# Nanobody Edits at the Interface with a Brochothrix DUF779 Protein

The target was a DUF779 domain-containing protein from Brochothrix.

Target sequence: MKVTDEAQAFLAPILAAYEALDTICVFDSSCDCGSEHGDATHHHLSLSLEAPLPDDIVMPINGHLNVAWNKELNEKVANIIIDYNDAGLFVRQ

Starting nanobody, numbered sequentially along the chain: DVQLQASGGGSVQAGGSLRLSCVASQNIPDYFALGWYRQVPGSQRERVALIELGITLYAGSVEGRFTISRDNAKNSIYLQMNNLKPEDSAVYYCRASDSDDYWGQGTQVTVSS

Predicted structure:
Amino acid sequence: MKVTDEAQAFLAPILAAYEALDTICVFDSSCDCGSEHGDATHHHLSLSLEAPLPDDIVMPINGHLNVAWNKELNEKVANIIIDYNDAGLFVRQ
Amino acid sequence: DVQLQASGGGSVQAGGSLRLSCVASQNIPDYFALGWYRQVPGSQRERVALIELGITLYAGSVEGRFTISRDNAKNSIYLQMNNLKPEDSAVYYCRASDSDDYWGQGTQVTVSS
């Protein structure tokens, strides 16, 4: 897992303004959405700023930011990149 | 110290609707993640719907069927649950979280086929 410099730069002022926020949670938000291209399930991961759930894995990124996820997602999150663009924070491979 | 009281659970047939309510003992700042989580016995608690910094997020399994909302005048958040399915049966908890973590007592939702 990697958090890009762009994502860290986006988060820095938010974390500074809200000292109680220090964690991005990654969770499975896959949906069973219809598609004319034959795939009824869209696999994706979503991000939230909240305290980890009690059994989450917590990984420090720097002195101001942690990432947390459910251990059942270990394989799905192993190679993800948390990035930032004009649409906001997003997860990519 | 924030206290959360969840209510509105019950038993319904598949396709039915329920509205959950969660009342906070005081106003919650907008930078808290406010939301609903659910748990089936023997499983981990999972995220259902969140409001954070004016943005709503949903688990994919409930998107388009569930709607989270907030009423600041009543210190309340709500979960409107439409087109309920048997797999939505769980105890639903409301939560207010930043580095501090506050949970409601939970309310049971049971959906029969």

All structures and binding outcomes were predicted from models of the interface, and none was measured.

## CDR1 and CDR2 against the target strands

The first variant, Y31→H with L53→D and L57→F, was predicted to be about neutral. H31 kept the tyrosine's packing against target Y18 and L21, and binder position 53 still had no steady partner. F57 settled against target F27 and S46, but CDR3 lost contacts with target A20 and P52, so gains and losses may have cancelled. The starting design remained the parent sequence.

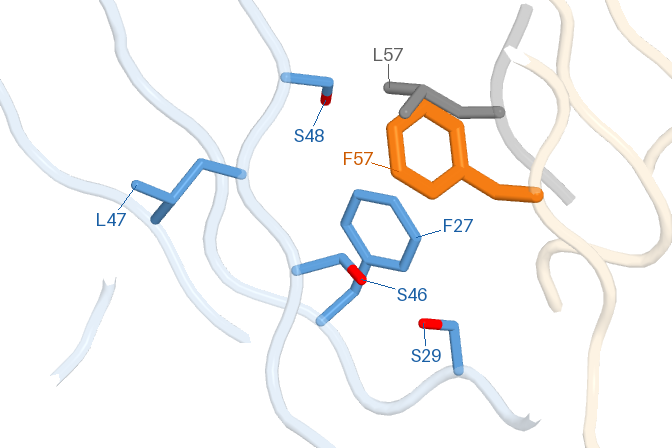
L57→F is shown near target F27 and S46, with the old side chain gray, the new one orange and target residues blue. These views use one predicted model apiece and draw its polar contacts as dashes; some don't hold up in repeat predictions, and the text doesn't count them.

The variant carrying A33→R and Y58→R was predicted to bind less tightly than the parent sequence. A33 had rested against target E50, while Y58 had only grazed target S29. Arginine may have been hard to fit at position 33, but the model gave no reliable pose to confirm this.

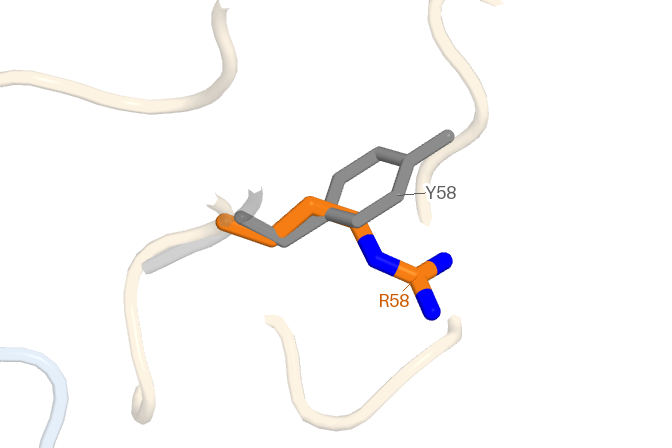
Y58→R is overlaid on the parent pose, with no target residue near enough to draw.

## Charged contacts at target E50 and D32

The binder was next modified through R95→E and D101→L, and its predicted affinity fell. R95 had formed a salt bridge with target E50 and hydrogen bonds to the backbone of target A51 and P52, whereas D101 had scarcely reached P52. The new pose was uncertain, although repulsion between E95 and target E50 was a plausible cause.

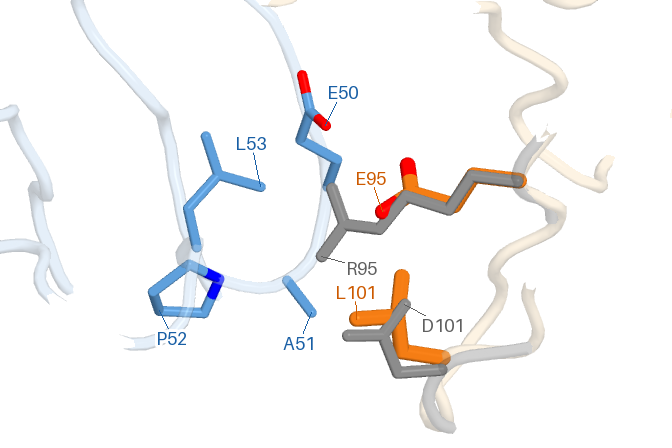
R95→E and D101→L are overlaid on the parent pose beside target E50, A51, P52 and L53.

With E52→Q, L53→M and Y58→R in place, the target was predicted to be held far more tightly. Q52 preserved the packing and hydrogen bond at target L49, and M53 made no steady contact. R58 formed a salt bridge with target D32 and a backbone hydrogen bond with target S30, while binder A59 and G60 gained bonds to target S30 and D28. The added positive charge probably suited this acidic surface, though no edit was tested alone. This variant became the parent sequence.

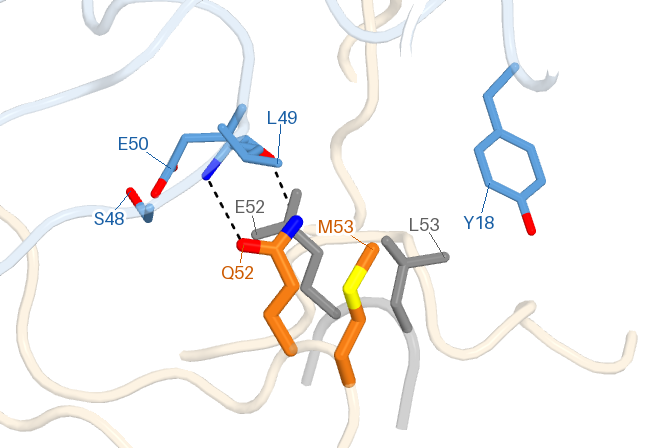
E52→Q and L53→M are shown with target Y18, S48, L49 and E50.

The Y31→V, Q52→Y and R95→V variant bound far less tightly than the parent sequence in the model. The nanobody took a different pose, in which neither valine had a steady partner and Y52 merely brushed target I14. Losing the holds on target Y18, L21, L49 and E50 together probably left too little to fix the original orientation.

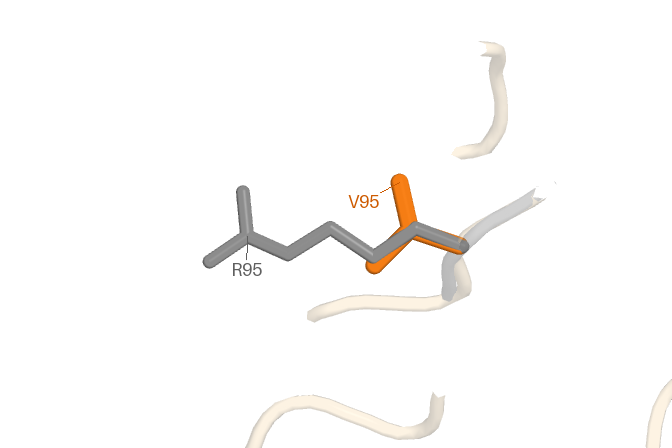
R95→V is shown with the parent binder overlaid on the new pose and no target residue near enough to draw.

## The CDR2 edge and its neighbors

When Y31→V, L57→S and A59→Q were applied, predicted binding dropped sharply. V31 reached target Y18 but no longer L21, although binder F32 now touched both. S57 gave up the packing on target F27, and binder positions 58 to 60 lost backbone hydrogen bonds with target S30 and D28. The CDR2 edge appeared to have loosened.

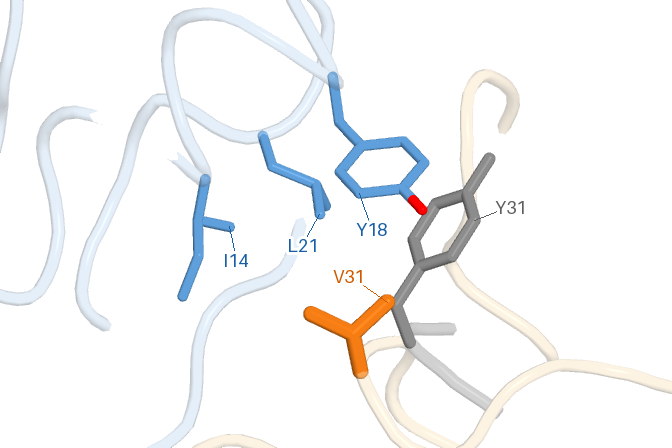
Y31→V is shown with target I14, Y18 and L21.

The pairing of R58→Y with D101→H was predicted to give a worse binder. Position 101 remained marginal, but Y58 lost the salt bridge to target D32, and the nearby backbone bonds to target S30 and D28 disappeared. This suggested that arginine had helped secure the whole segment.

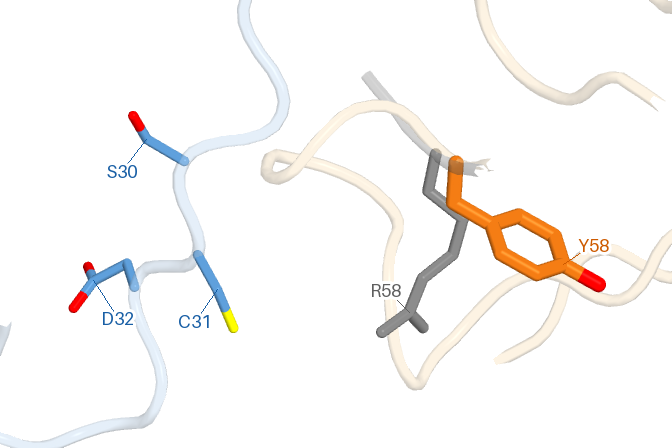
R58→Y is shown with target S30, C31 and D32.

The modeled complex of the L50→F and R95→P variant was far weaker than that of the parent sequence. Binder L50 had lightly touched target F27, S48 and E50. No dependable pose emerged, but proline could not have reproduced the R95 salt bridge and may also have distorted the base of CDR3.

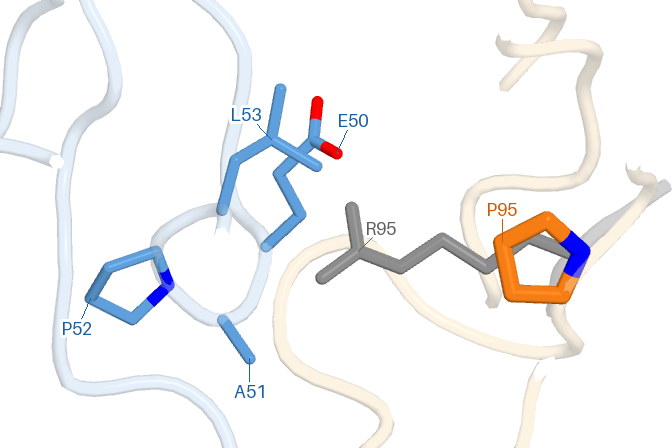
R95→P is overlaid on the parent pose beside target E50, A51, P52 and L53.

## CDR1 and CDR3 around target Y18 and E50

The edits Y31→L and D98→G raised the predicted affinity. L31 kept target Y18 and L21 and added I14, suggesting that leucine fitted this hydrophobic patch well. G98 gave up the aspartate's packing and its backbone bond to target A51. Binder S99 moved from target A20 to Y18, and binder S97 packed against target E50, perhaps because glycine let the loop relax. Both edits were carried forward.

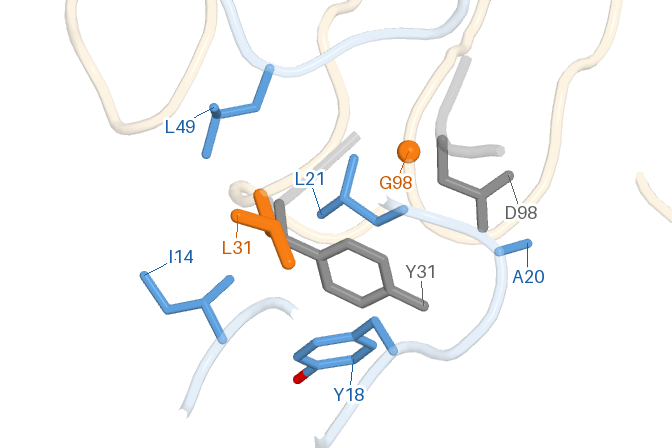
Y31→L and D98→G are shown with target I14, Y18, A20 and L21.

Once A33→L, L57→M and S99→N were introduced, the target was expected to be held more tightly. L33 still lay against target E50, and M57 against target F27 and S46, possibly filling those spaces more fully. N99 retained target Y18 and added a hydrogen bond to the backbone of target A20, while binder F32 gained packing on target Y18 and L21. This variant became the parent sequence.

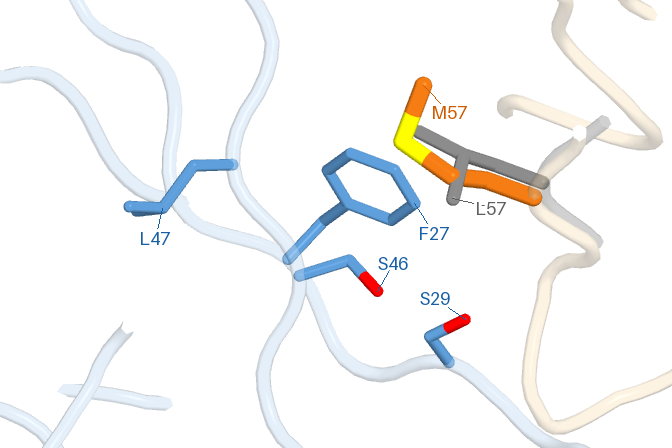
L57→M is shown with target F27, S29, S46 and L47.

The R95→Q, G98→L and D101→S variant was computed to bind far less tightly. Neutral Q95 made only glancing contact with target E50, and both it and binder S97 lost their bonds to target A51. S101 had no steady partner. New packing between L98 and target Y18 apparently could not make up for the missing polar network.

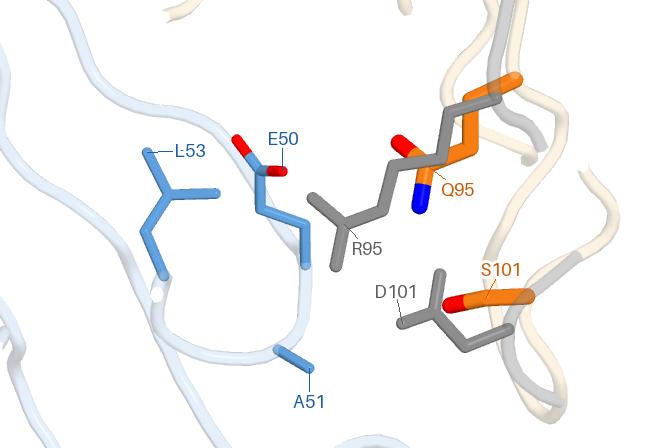
R95→Q and D101→S are shown with target E50, A51 and L53.

## Polar and nonpolar contacts across the loops

When Q52→S, R58→D and R95→K were applied, predicted binding fell steeply. The replaced residues had bonded to target L49, D32 and E50, respectively, and the variant could not be placed with confidence. D58 may have repelled target D32, while K95 kept the charge but lacked arginine's broad hydrogen-bonding group.

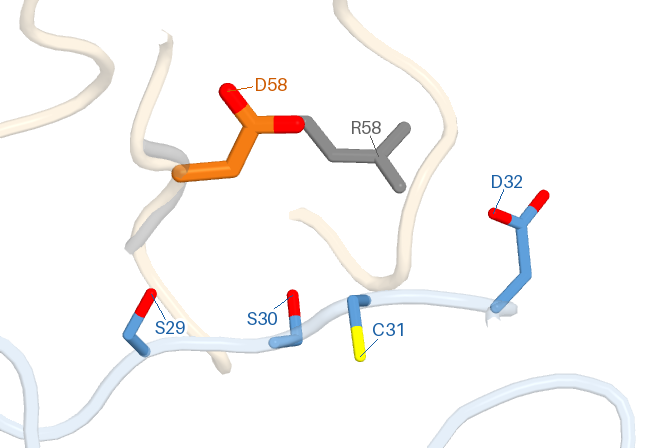
R58→D is overlaid on the parent pose beside target S29, S30, C31 and D32.

Combining F32→L with A59→Y was predicted to give a far worse binder. L32 added target L49 to its contacts, and Y59 traded a backbone bond to target S30 for packing on target F27. However, the pose shifted, and binder L31 lost target I14, Y18 and L21. The local gains seemed to come at the expense of the overall fit.

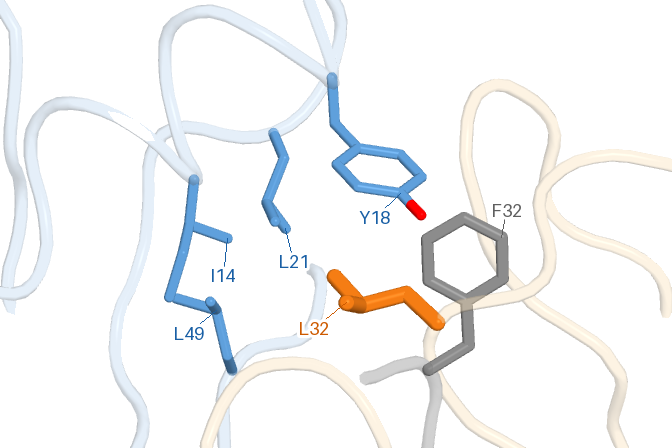
F32→L is shown with target I14, Y18, L21 and L49.

The complex with the R95→L and N99→L variant was predicted to be far weaker than that of the parent sequence. Its pose was unresolved, but leucine side chains could supply neither the salt bridge to target E50 nor the hydrogen bonds to the backbone of target A51 and A20.

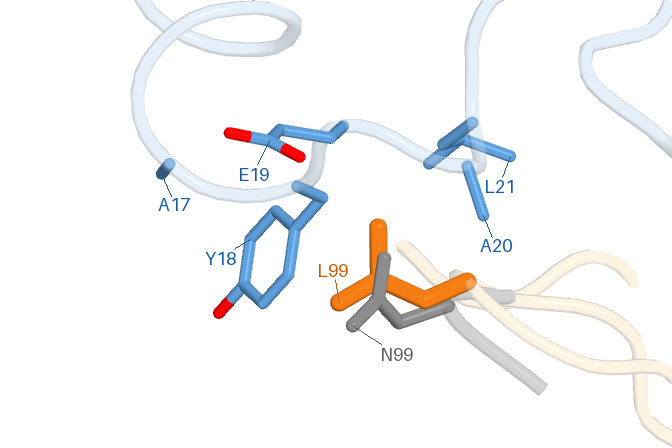
N99→L is overlaid on the parent pose beside target Y18, E19, A20 and L21.

The binder was then modified through L31→F and L33→F, and its computed affinity fell markedly. L31 had packed against target I14, Y18 and L21, and L33 against target E50. No trustworthy pose was obtained. Because position 31 had earlier accommodated tyrosine and histidine rings, crowding at position 33 was the likelier, though unproven, explanation.

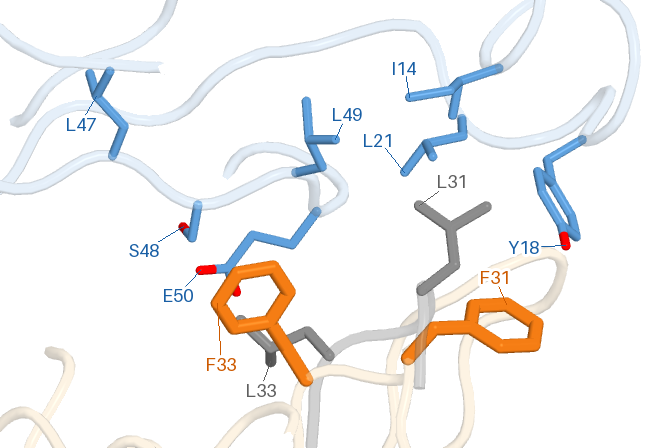
L31→F and L33→F are overlaid on the parent pose beside target I14, Y18, L21 and E50.

With L50→I, M53→V and R58→K in place, the target was predicted to be held far more weakly. I50 still packed on target F27, and V53 lost only faint contacts. Despite its charge, K58 kept none of the arginine's bonds to target S29, S30 and D32, and binder M57 came away from target F27. Charge alone therefore seemed insufficient at position 58, although the other edits may have contributed.

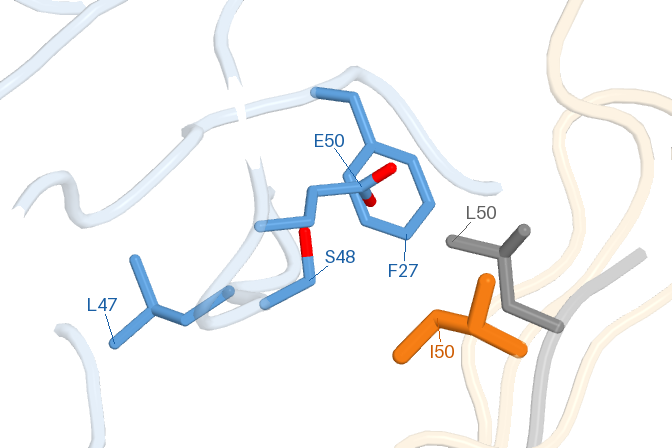
L50→I is shown with target F27, L47, S48 and E50.

## The complete interface

The best design carried Y31→L, A33→L, E52→Q, L53→M, L57→M, Y58→R, D98→G and S99→N. It had a confidently modeled interface and was predicted to bind far better than the starting nanobody.

Final sequence: DVQLQASGGGSVQAGGSLRLSCVASQNIPDLFLLGWYRQVPGSQRERVALIQMGITMRAGSVEGRFTISRDNAKNSIYLQMNNLKPEDSAVYYCRASGNDDYWGQGTQVTVSS

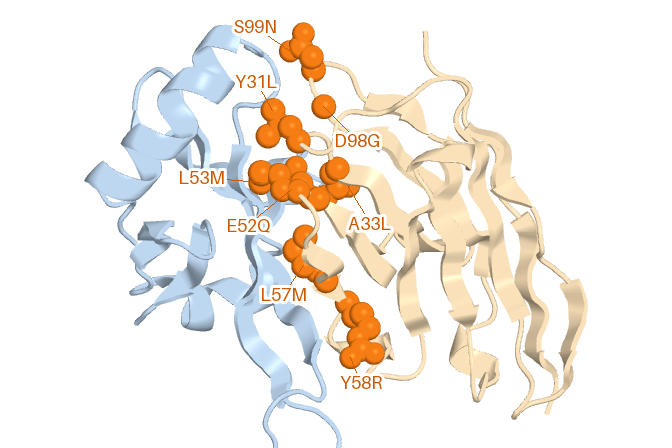
The final complex is shown with the target pale blue, the binder pale orange and the side chains that differ from the start as orange spheres.

The predictions favored arginine at binder positions 95 and 58, facing target E50 and D32. Every variant that replaced either arginine fared worse, even with lysine, although each also carried other edits. Around these anchors, the favored design used the amides Q52 and N99 to bond to the target backbone, and the small A59 and G60 to lie along target S30 and D28. The unedited framework residues Y37, R47 and W103 covered target L53, with Y37 and R47 also bonding to target E50.

For packing, the predictions favored binder L31 and F32 on the patch around target Y18 and L21, a medium aliphatic side chain at position 33, and a nonpolar one at 57 against target F27. They disfavored combinations that put valine at 31, arginine or phenylalanine at 33, serine at 57 or a larger residue at 59, and those that gained a hydrophobic contact while giving up a salt bridge.